The target was a bacterial cytokinin riboside 5'-monophosphate phosphoribohydrolase, with this sequence: MTVIRSVCVFCGSRVGENPEFRAAARRLGELLATHNLRLVYGGGSIGLMGVLADAVLANGGEVHGVIPRFLDRIEVGHRRVTSLDVVESMHERKAAMFEMADAFIVLPGGLGTLDETIEIVTWRQLGLHDKPIIVVDHKGYWEPLLALVDHTVREGFAGKSTRELFHVVSDVRSVLPALKVAAEDASGKAAPAKVL

The starting design was a 77-residue minibinder: SIVAVQRRGLRRHLRKAAAVIRRTQRALARAGGEEADALREEIRLLKEYAREKTRALRKNIRSQQAYDRRKSGLARQ

Predicted structure:
């Protein structure tokens, strides 16, 4: 059974037009902190990124941020997080966040969130990791993405089981249950490491 | 079909959620105090998750039925 201690969250550097996006990010931050899950995220203090990190900190949780130097002023690197790594590229940012995380959560966001999401799903498709990926389709925000994924399957560019690469939930309250269900999938795997 | 694969995935998630609930209930039976309160909350959240997946399964079945009706109508044309 895989132990989940760190969760990486991809989310927007803006809060969006619907105040419920901010409320969802705050609620997720509270849930992570109260369940002793370390947050790994992009390190910014603006948008949903800031709301999420602040909520974890306000509830006594640990937050680790990773921000490229060239984005430090633009995303306003969060100086109050538990730790903040400054890296030299988006590639290094994504690699560091991936290495530190046991699971991934996707909240609403823009093109940066899409980029991160598609990459980690592709890495799972290629067998580079088997970490759970939970997409929070809050108020249908991600329905166009899900439709696009299904379209690529119908048109023959992706396999029929592509949607098995991630879990979709409609509410942040379902994130931790979804992670527990995903860990149930892992319980049948061979024992890690000591198999050598 | 993609709809059938998605349906099988939803059913799998429900089966695993039921298994996690049963194990958590057994742990609750031996727990007291704050541990018991935490386990009760965990069961509540798992049951909410299961209800969500049941709704998604019903929606998947309705979508398949609507697709099948349209395909049968097109075949008659």
């Amino acid at each position: 059974m895989t132990v989940i201690r760190s969760v990486c969250v991809f989310c927007g550097s803006r809060v969006g037009e619907n105040p419920e996006f901010r409320a969802a990010a705050r609620r997720l931050g509270e849930l992570l902190a109260t369940h002793n899950l370390r947050l790994v995220y992009g390190g910014g203090s603006i948008g949903l990124m800031g709301v999420l990190a602040d909520a974890v900190l306000a509830n006594g949780g640990e937050v680790h941020g990773v921000i490229p130097r060239f984005l430090d002023r633009i995303e306003v690197g969060h100086r109050r997080v538990t730790s903040l790594d400054v890296v030299e590229s988006m590639h290094e940012r994504k690699a560091a966040m991936f290495e530190m995380a046991d699971a991934f959560i996707v909240l609403p966001g823009g093109l940066g969130t899409l980029d991160e999401t598609i990459e980690i799903v592709t890495w799972r498709q290629l067998g580079l990791h088997d970490k759970p990926i939970i997409v929070v389709d809050h108020k249908g925000y991600w329905e166009p993405l899900l439709a696009l994924v299904d379209h690529t399957v119908r048109e023959g560019f992706a396999g029929k089981s592509t949607r098995e690469l991630f879990h979709v939930v409609s509410d942040v309250r379902s994130v931790l249950p979804a992670l527990k269900v995903a860990a149930e999938d892992a319980s049948g795997k061979a024992a890690p490491a000591k198999v050598l | 079909s993609i709809v059938a694969v998605q349906r099988r995935g939803l059913r799998r998630h429900l089966r695993k959620a039921a298994a996690v609930i049963r194990r958590t209930q057994r742990a609750l039976a031996r727990a007291g105090g704050e541990e018991a309160d935490a386990l009760r909350e965990e069961i509540r959240l798992l049951k909410e998750y299961a209800r969500e997946k049941t709704r998604a399964l019903r929606k998947n079945i309705r979508s398949q039925q609507a697709y099948d009706r349209r395909k049968s109508g097109l075949a008659r044309q």

The site lay toward the target's C-terminus, where a strand carrying H167, V168 and V169 ran between helical segments. Before it came V153, R154, K160, R163 and E164; after it came a helix bearing the nonpolar P177, A178 and V181 among the charged R173 and K180, then a loop with E184. The binder met this surface with two helices. All structures and binding outcomes here were computed predictions, not measurements.

The first mutant carried E52D, in binder helix 2. The glutamate had rested against target V169 and S170 and hydrogen-bonded to S170 and S174. The predicted grip of the E52D variant on the target tightened, and it became the running best. The aspartate, one carbon shorter, kept only the hydrogen bonds to S170, while binder Y49 gained contact with target S174. The shorter acid may have left the tyrosine more room to settle.

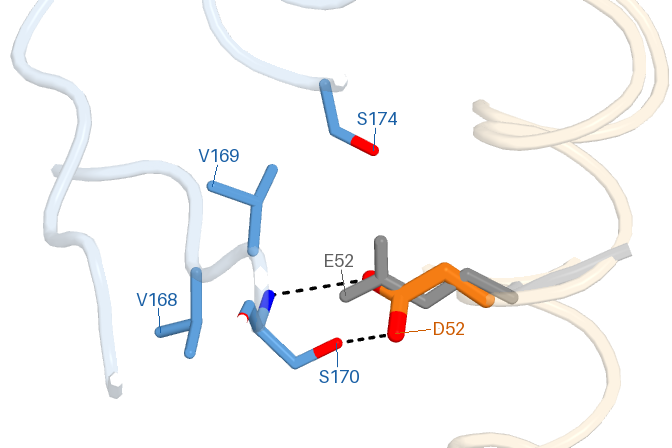
E52D, with the old side chain in gray, the new one in orange, and target V168, V169, S170 and S174 in blue. Here and below, any dashes link polar atoms that lie close in one sampled model; a bond that most other predictions lack is treated as absent in the text.

Next came H13F, in helix 1, where the histidine had leaned on target H167. For this binder, H13F was predicted to help binding greatly, and it was carried forward. The phenylalanine lay against target V181 instead, and binder V20 and A19 picked up contacts with target V181 and E184, respectively. Binder I2 traded target D150 for K160, and Q6 let go of target D150 and R163. A nonpolar ring suits a valine, and it probably helped reseat the whole helix.

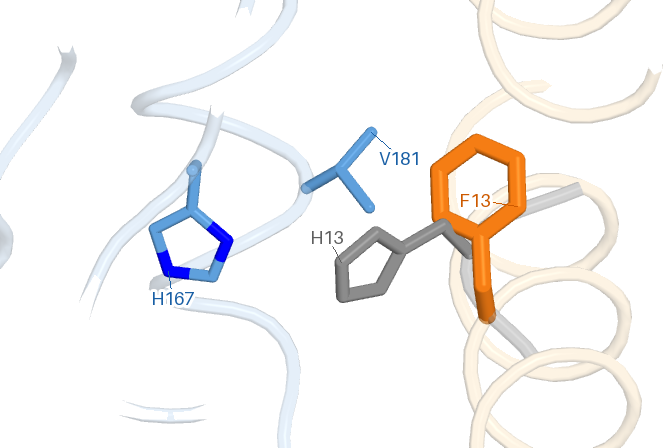
H13F, shown with target H167 and V181.

F13H was then paired with S63D, in helix 2. F13 had sat on target V181, while S63 had only grazed target R154. Relative to the running best, the pair made the modelled interaction far weaker. H13 returned to target H167, D63 found no lasting partner, and the binder shifted, losing the salt bridge from its R12 to target E164. Helix 1 seemed to slip back toward its earlier seating, though the two mutations could not be judged separately.

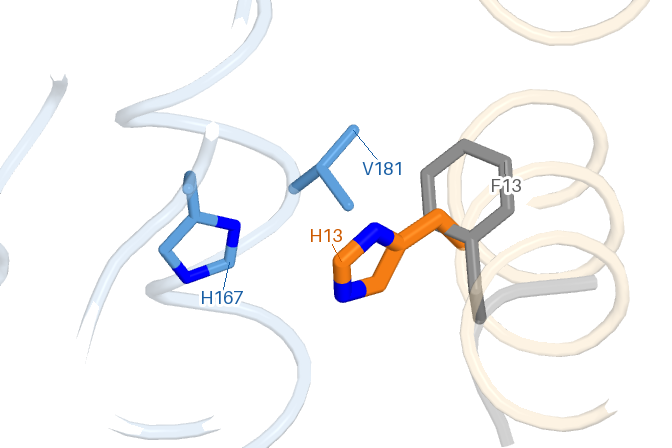
F13H, with target H167 and V181 alongside.

K53D reversed a charge in helix 2, where the lysine had made slight contact with target H167. The computed grip of this variant loosened. The aspartate merely brushed target V168, and such faint contacts did not explain the loss.

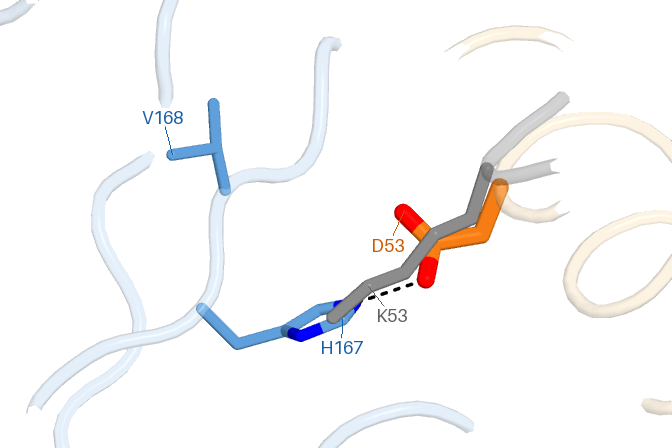
K53D, near target H167 and V168.

Another mutant combined R23H in helix 1 with L46E in helix 2. R23 had formed a salt bridge with target E184 and touched A190, and L46 had rested on target P177. For this binder, the pair was predicted to hinder binding severely. The complex could not be modelled with confidence, so the new contacts were unknown. Removing a salt bridge and placing a charge against a nonpolar proline ring were both plausible causes.

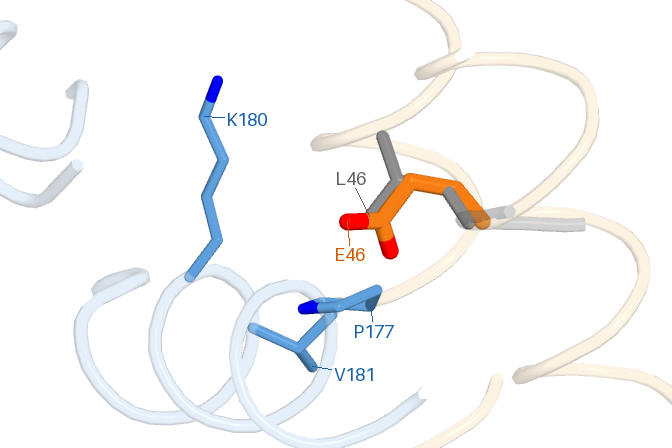
L46E, with the variant overlaid on the earlier design's pose beside target P177, K180 and V181.

F13H was also combined with Y67W, in helix 2. The old residues had touched target V181 and R154, respectively. Relative to the running best, these mutations made the predicted interaction much weaker. H13 hydrogen-bonded to target H167, and W67 held no consistent contact. Binder I2 and Q6 again went back to target D150, suggesting that histidine encouraged the earlier seating, although this mutant could not apportion the blame.

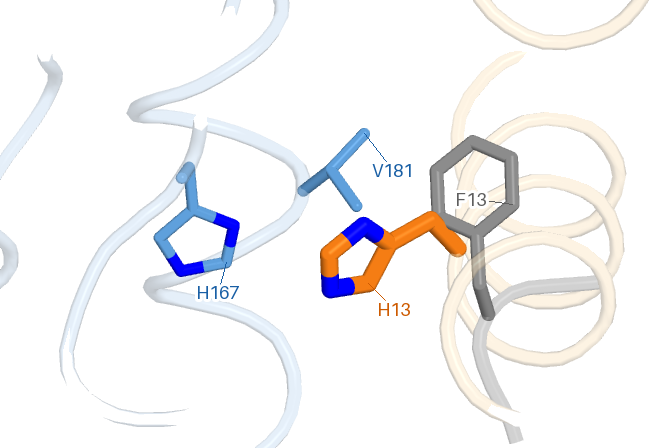
F13H, drawn with target H167 and V181.

Y67W then appeared alone, replacing the tyrosine that lay against target R154. The modelled grip neither tightened nor loosened appreciably, and the tyrosine stayed. Tryptophan also lay against R154, so either ring apparently served beside the arginine. This pointed to F13H, alone or in combination, as the source of the preceding loss.

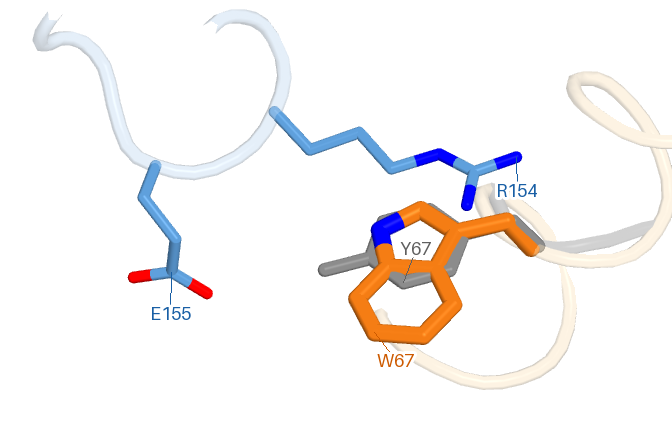
Y67W, beside target R154 and E155.

L46Q put an amide where the leucine had met target P177. For this binder, the mutation was expected to hinder binding greatly. No reliable placement on the target emerged. Since glutamine is uncharged, losing the nonpolar contact with the proline seemed enough to do the damage.

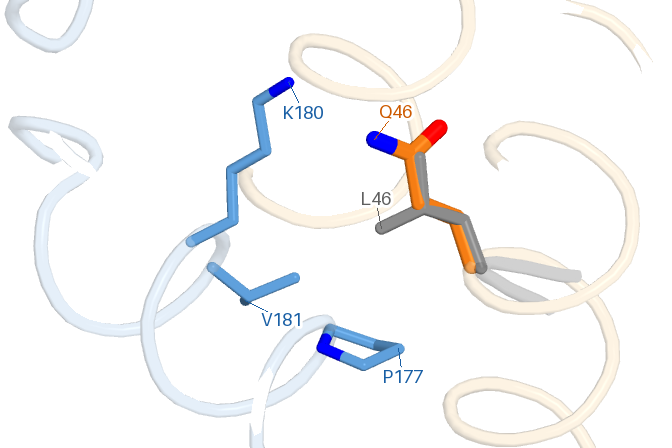
L46Q, superimposed on the earlier design's pose, with target P177, K180 and V181.

L46F exchanged the same leucine, on target P177, for an aromatic ring. Relative to the running best, it made the computed interaction weaker. The phenylalanine reached both P177 and V181, and binder K53 gained a hydrogen bond to the backbone of target V168. However, binder V20 lost target V181, Y49 lost target V169, and E48 lost its salt bridge to target R173. The ring probably had suitable chemistry but enough bulk to displace its neighbors.

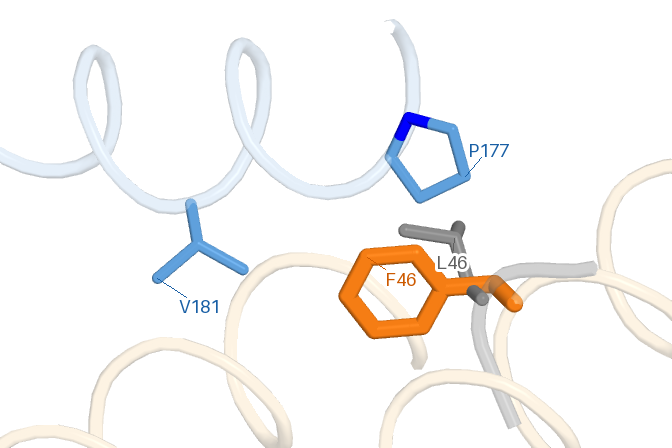
L46F, shown with target P177 and V181.

The next mutant joined L14Q in helix 1 to N60D in helix 2. L14 had had no regular contact with the target, and N60 had just reached target R163. The predicted grip of this variant tightened, and both mutations entered the running best. D60 formed a salt bridge with R163, while Q14 remained out of steady contact. The new charge pair was the likelier cause, but neither mutation was tested alone.

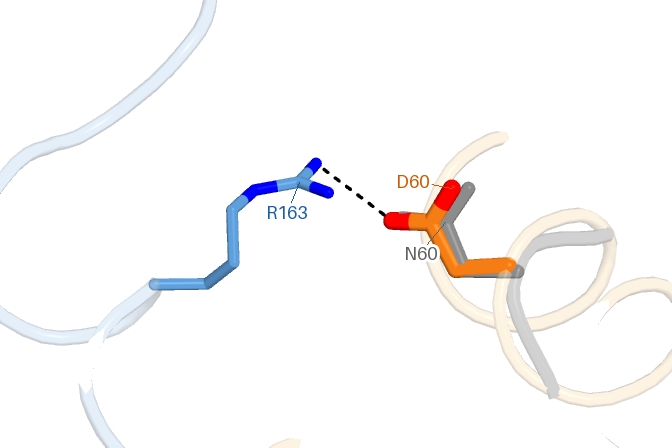
N60D, next to target R163.

K16F, in helix 1, was then combined with L46Q. K16 had lain along target V181 and E184, hydrogen-bonding to the latter's backbone, and L46 had covered target P177. For this binder, the combination was predicted to hinder binding badly. The bound arrangement was too uncertain to read. L46Q had done much the same by itself, so little could be inferred about K16F.

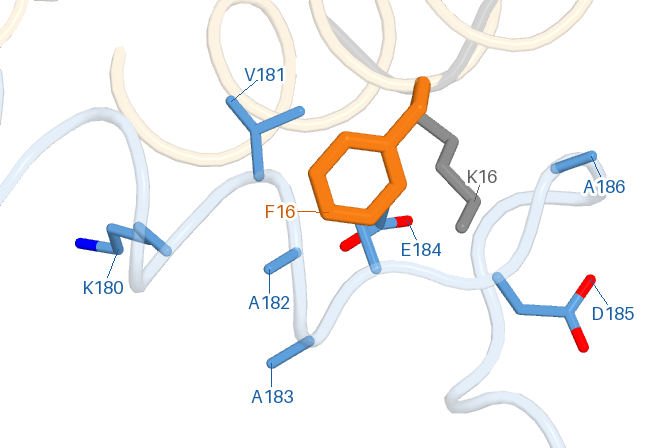
K16F, with the variant placed on the earlier design's pose beside target residues K180 through A186.

F13H was next made alone, removing the phenyl ring from target V181 in a binder that now held Q14 and D60. Relative to the running best, it made the modelled interaction neither clearly stronger nor weaker, and F13 was retained. This time the histidine stayed in light contact with V181 rather than moving to target H167. The advantage of phenylalanine evidently depended on context; perhaps the newer mutations now steadied the binder's position.

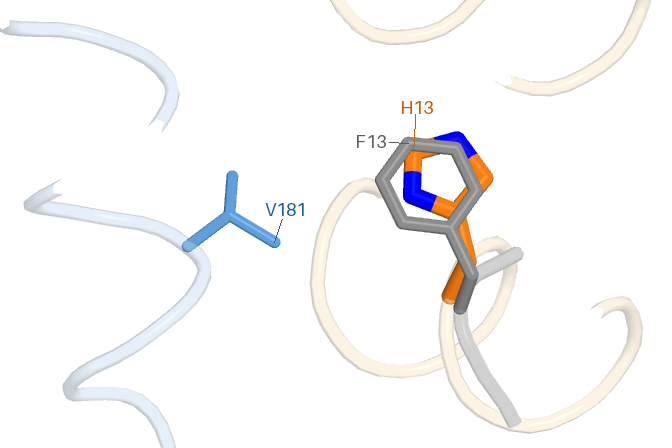
F13H, shown with target V181.

A17M lengthened a helix 1 side chain that had sat against target V181. The computed grip of the A17M variant loosened. Methionine still touched V181, but binder F13 lost that contact, and K16 and A19 no longer rested on target E184. The longer side chain probably wedged the helix away.

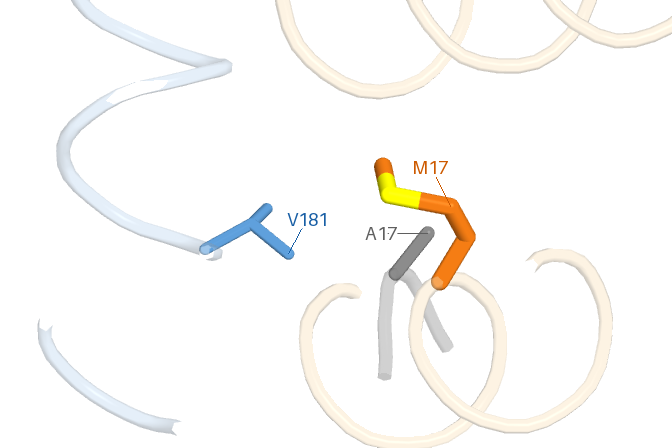
A17M, beside target V181.

Y49T and D60E were made together in helix 2. Y49 had spanned target V169, S174, P177, A178 and V181, and D60 had paired with target R163. For this binder, the two mutations were predicted to hinder binding sharply. The binder moved, bringing T49 against a different patch, target L71, I74 and V76. E60 had no stable partner, and binder E48 and K53 lost their links to target R173 and H167. Threonine was probably too small to replace the tyrosine, although the longer acid may have contributed.

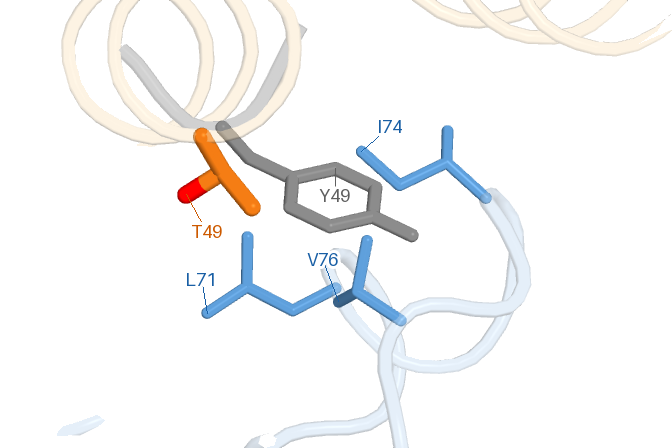
Y49T, with the old binder overlaid on the new pose near target L71, I74 and V76.

A17S added a hydroxyl to the alanine facing target V181. Relative to the running best, it left the predicted interaction about as strong, and alanine was kept. Serine maintained the contact with V181. Set beside the methionine result, this suggested that size mattered more than polarity here.

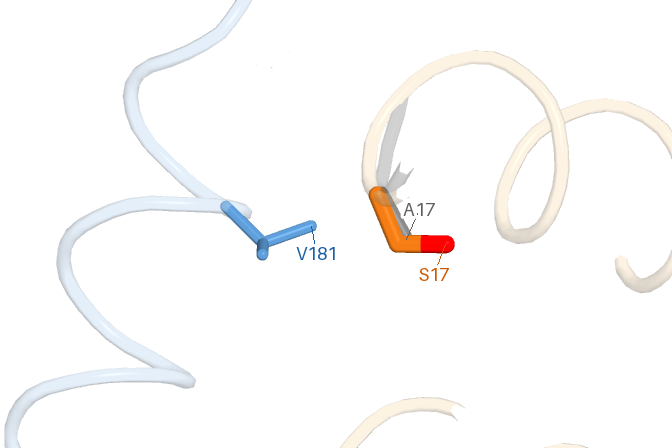
A17S, next to target V181.

The best design overall carried H13F, L14Q, E52D and N60D. Its interface was modelled with confidence, and it was predicted to bind far better than the start: SIVAVQRRGLRRFQRKAAAVIRRTQRALARAGGEEADALREEIRLLKEYARDKTRALRKDIRSQQAYDRRKSGLARQ

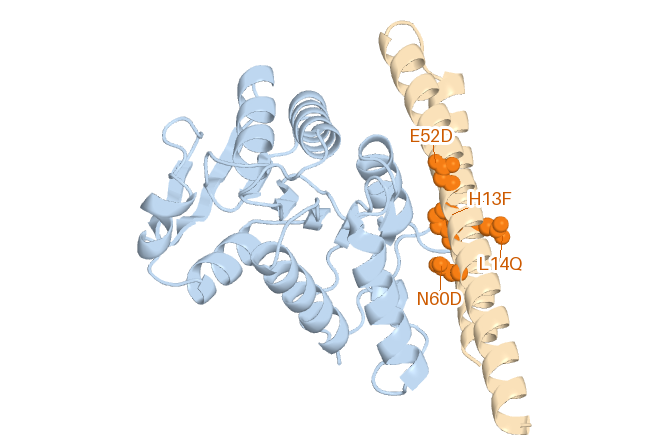
The whole final complex, with the target in pale blue, the binder in pale orange, and side chains that differ from the start as orange spheres.

Taken together, the predictions favored a closely fitted nonpolar center over target P177, A178 and V181. On binder helix 2, that meant leucine at 46 and, probably, a broad aromatic side chain at 49. On helix 1, it meant a small residue at 17, flanked by K16 and V20, and phenylalanine at 13, although histidine did about as well once Q14 and D60 were present.

Around that center, the favored design placed a short acid at 52 to hydrogen-bond with target S170 and an aspartate at 60 opposite target R163. It kept lysine at 53 near target H167, and either tyrosine or tryptophan served at 67. Binder R12, R23, E42 and E48 paired with target E164, E184, K180 and R173, respectively, though none was tested alone. The predictions argued against polar or oversized side chains at 46, a long one at 17, an acid at 53 and, less certainly, a small residue in place of Y49.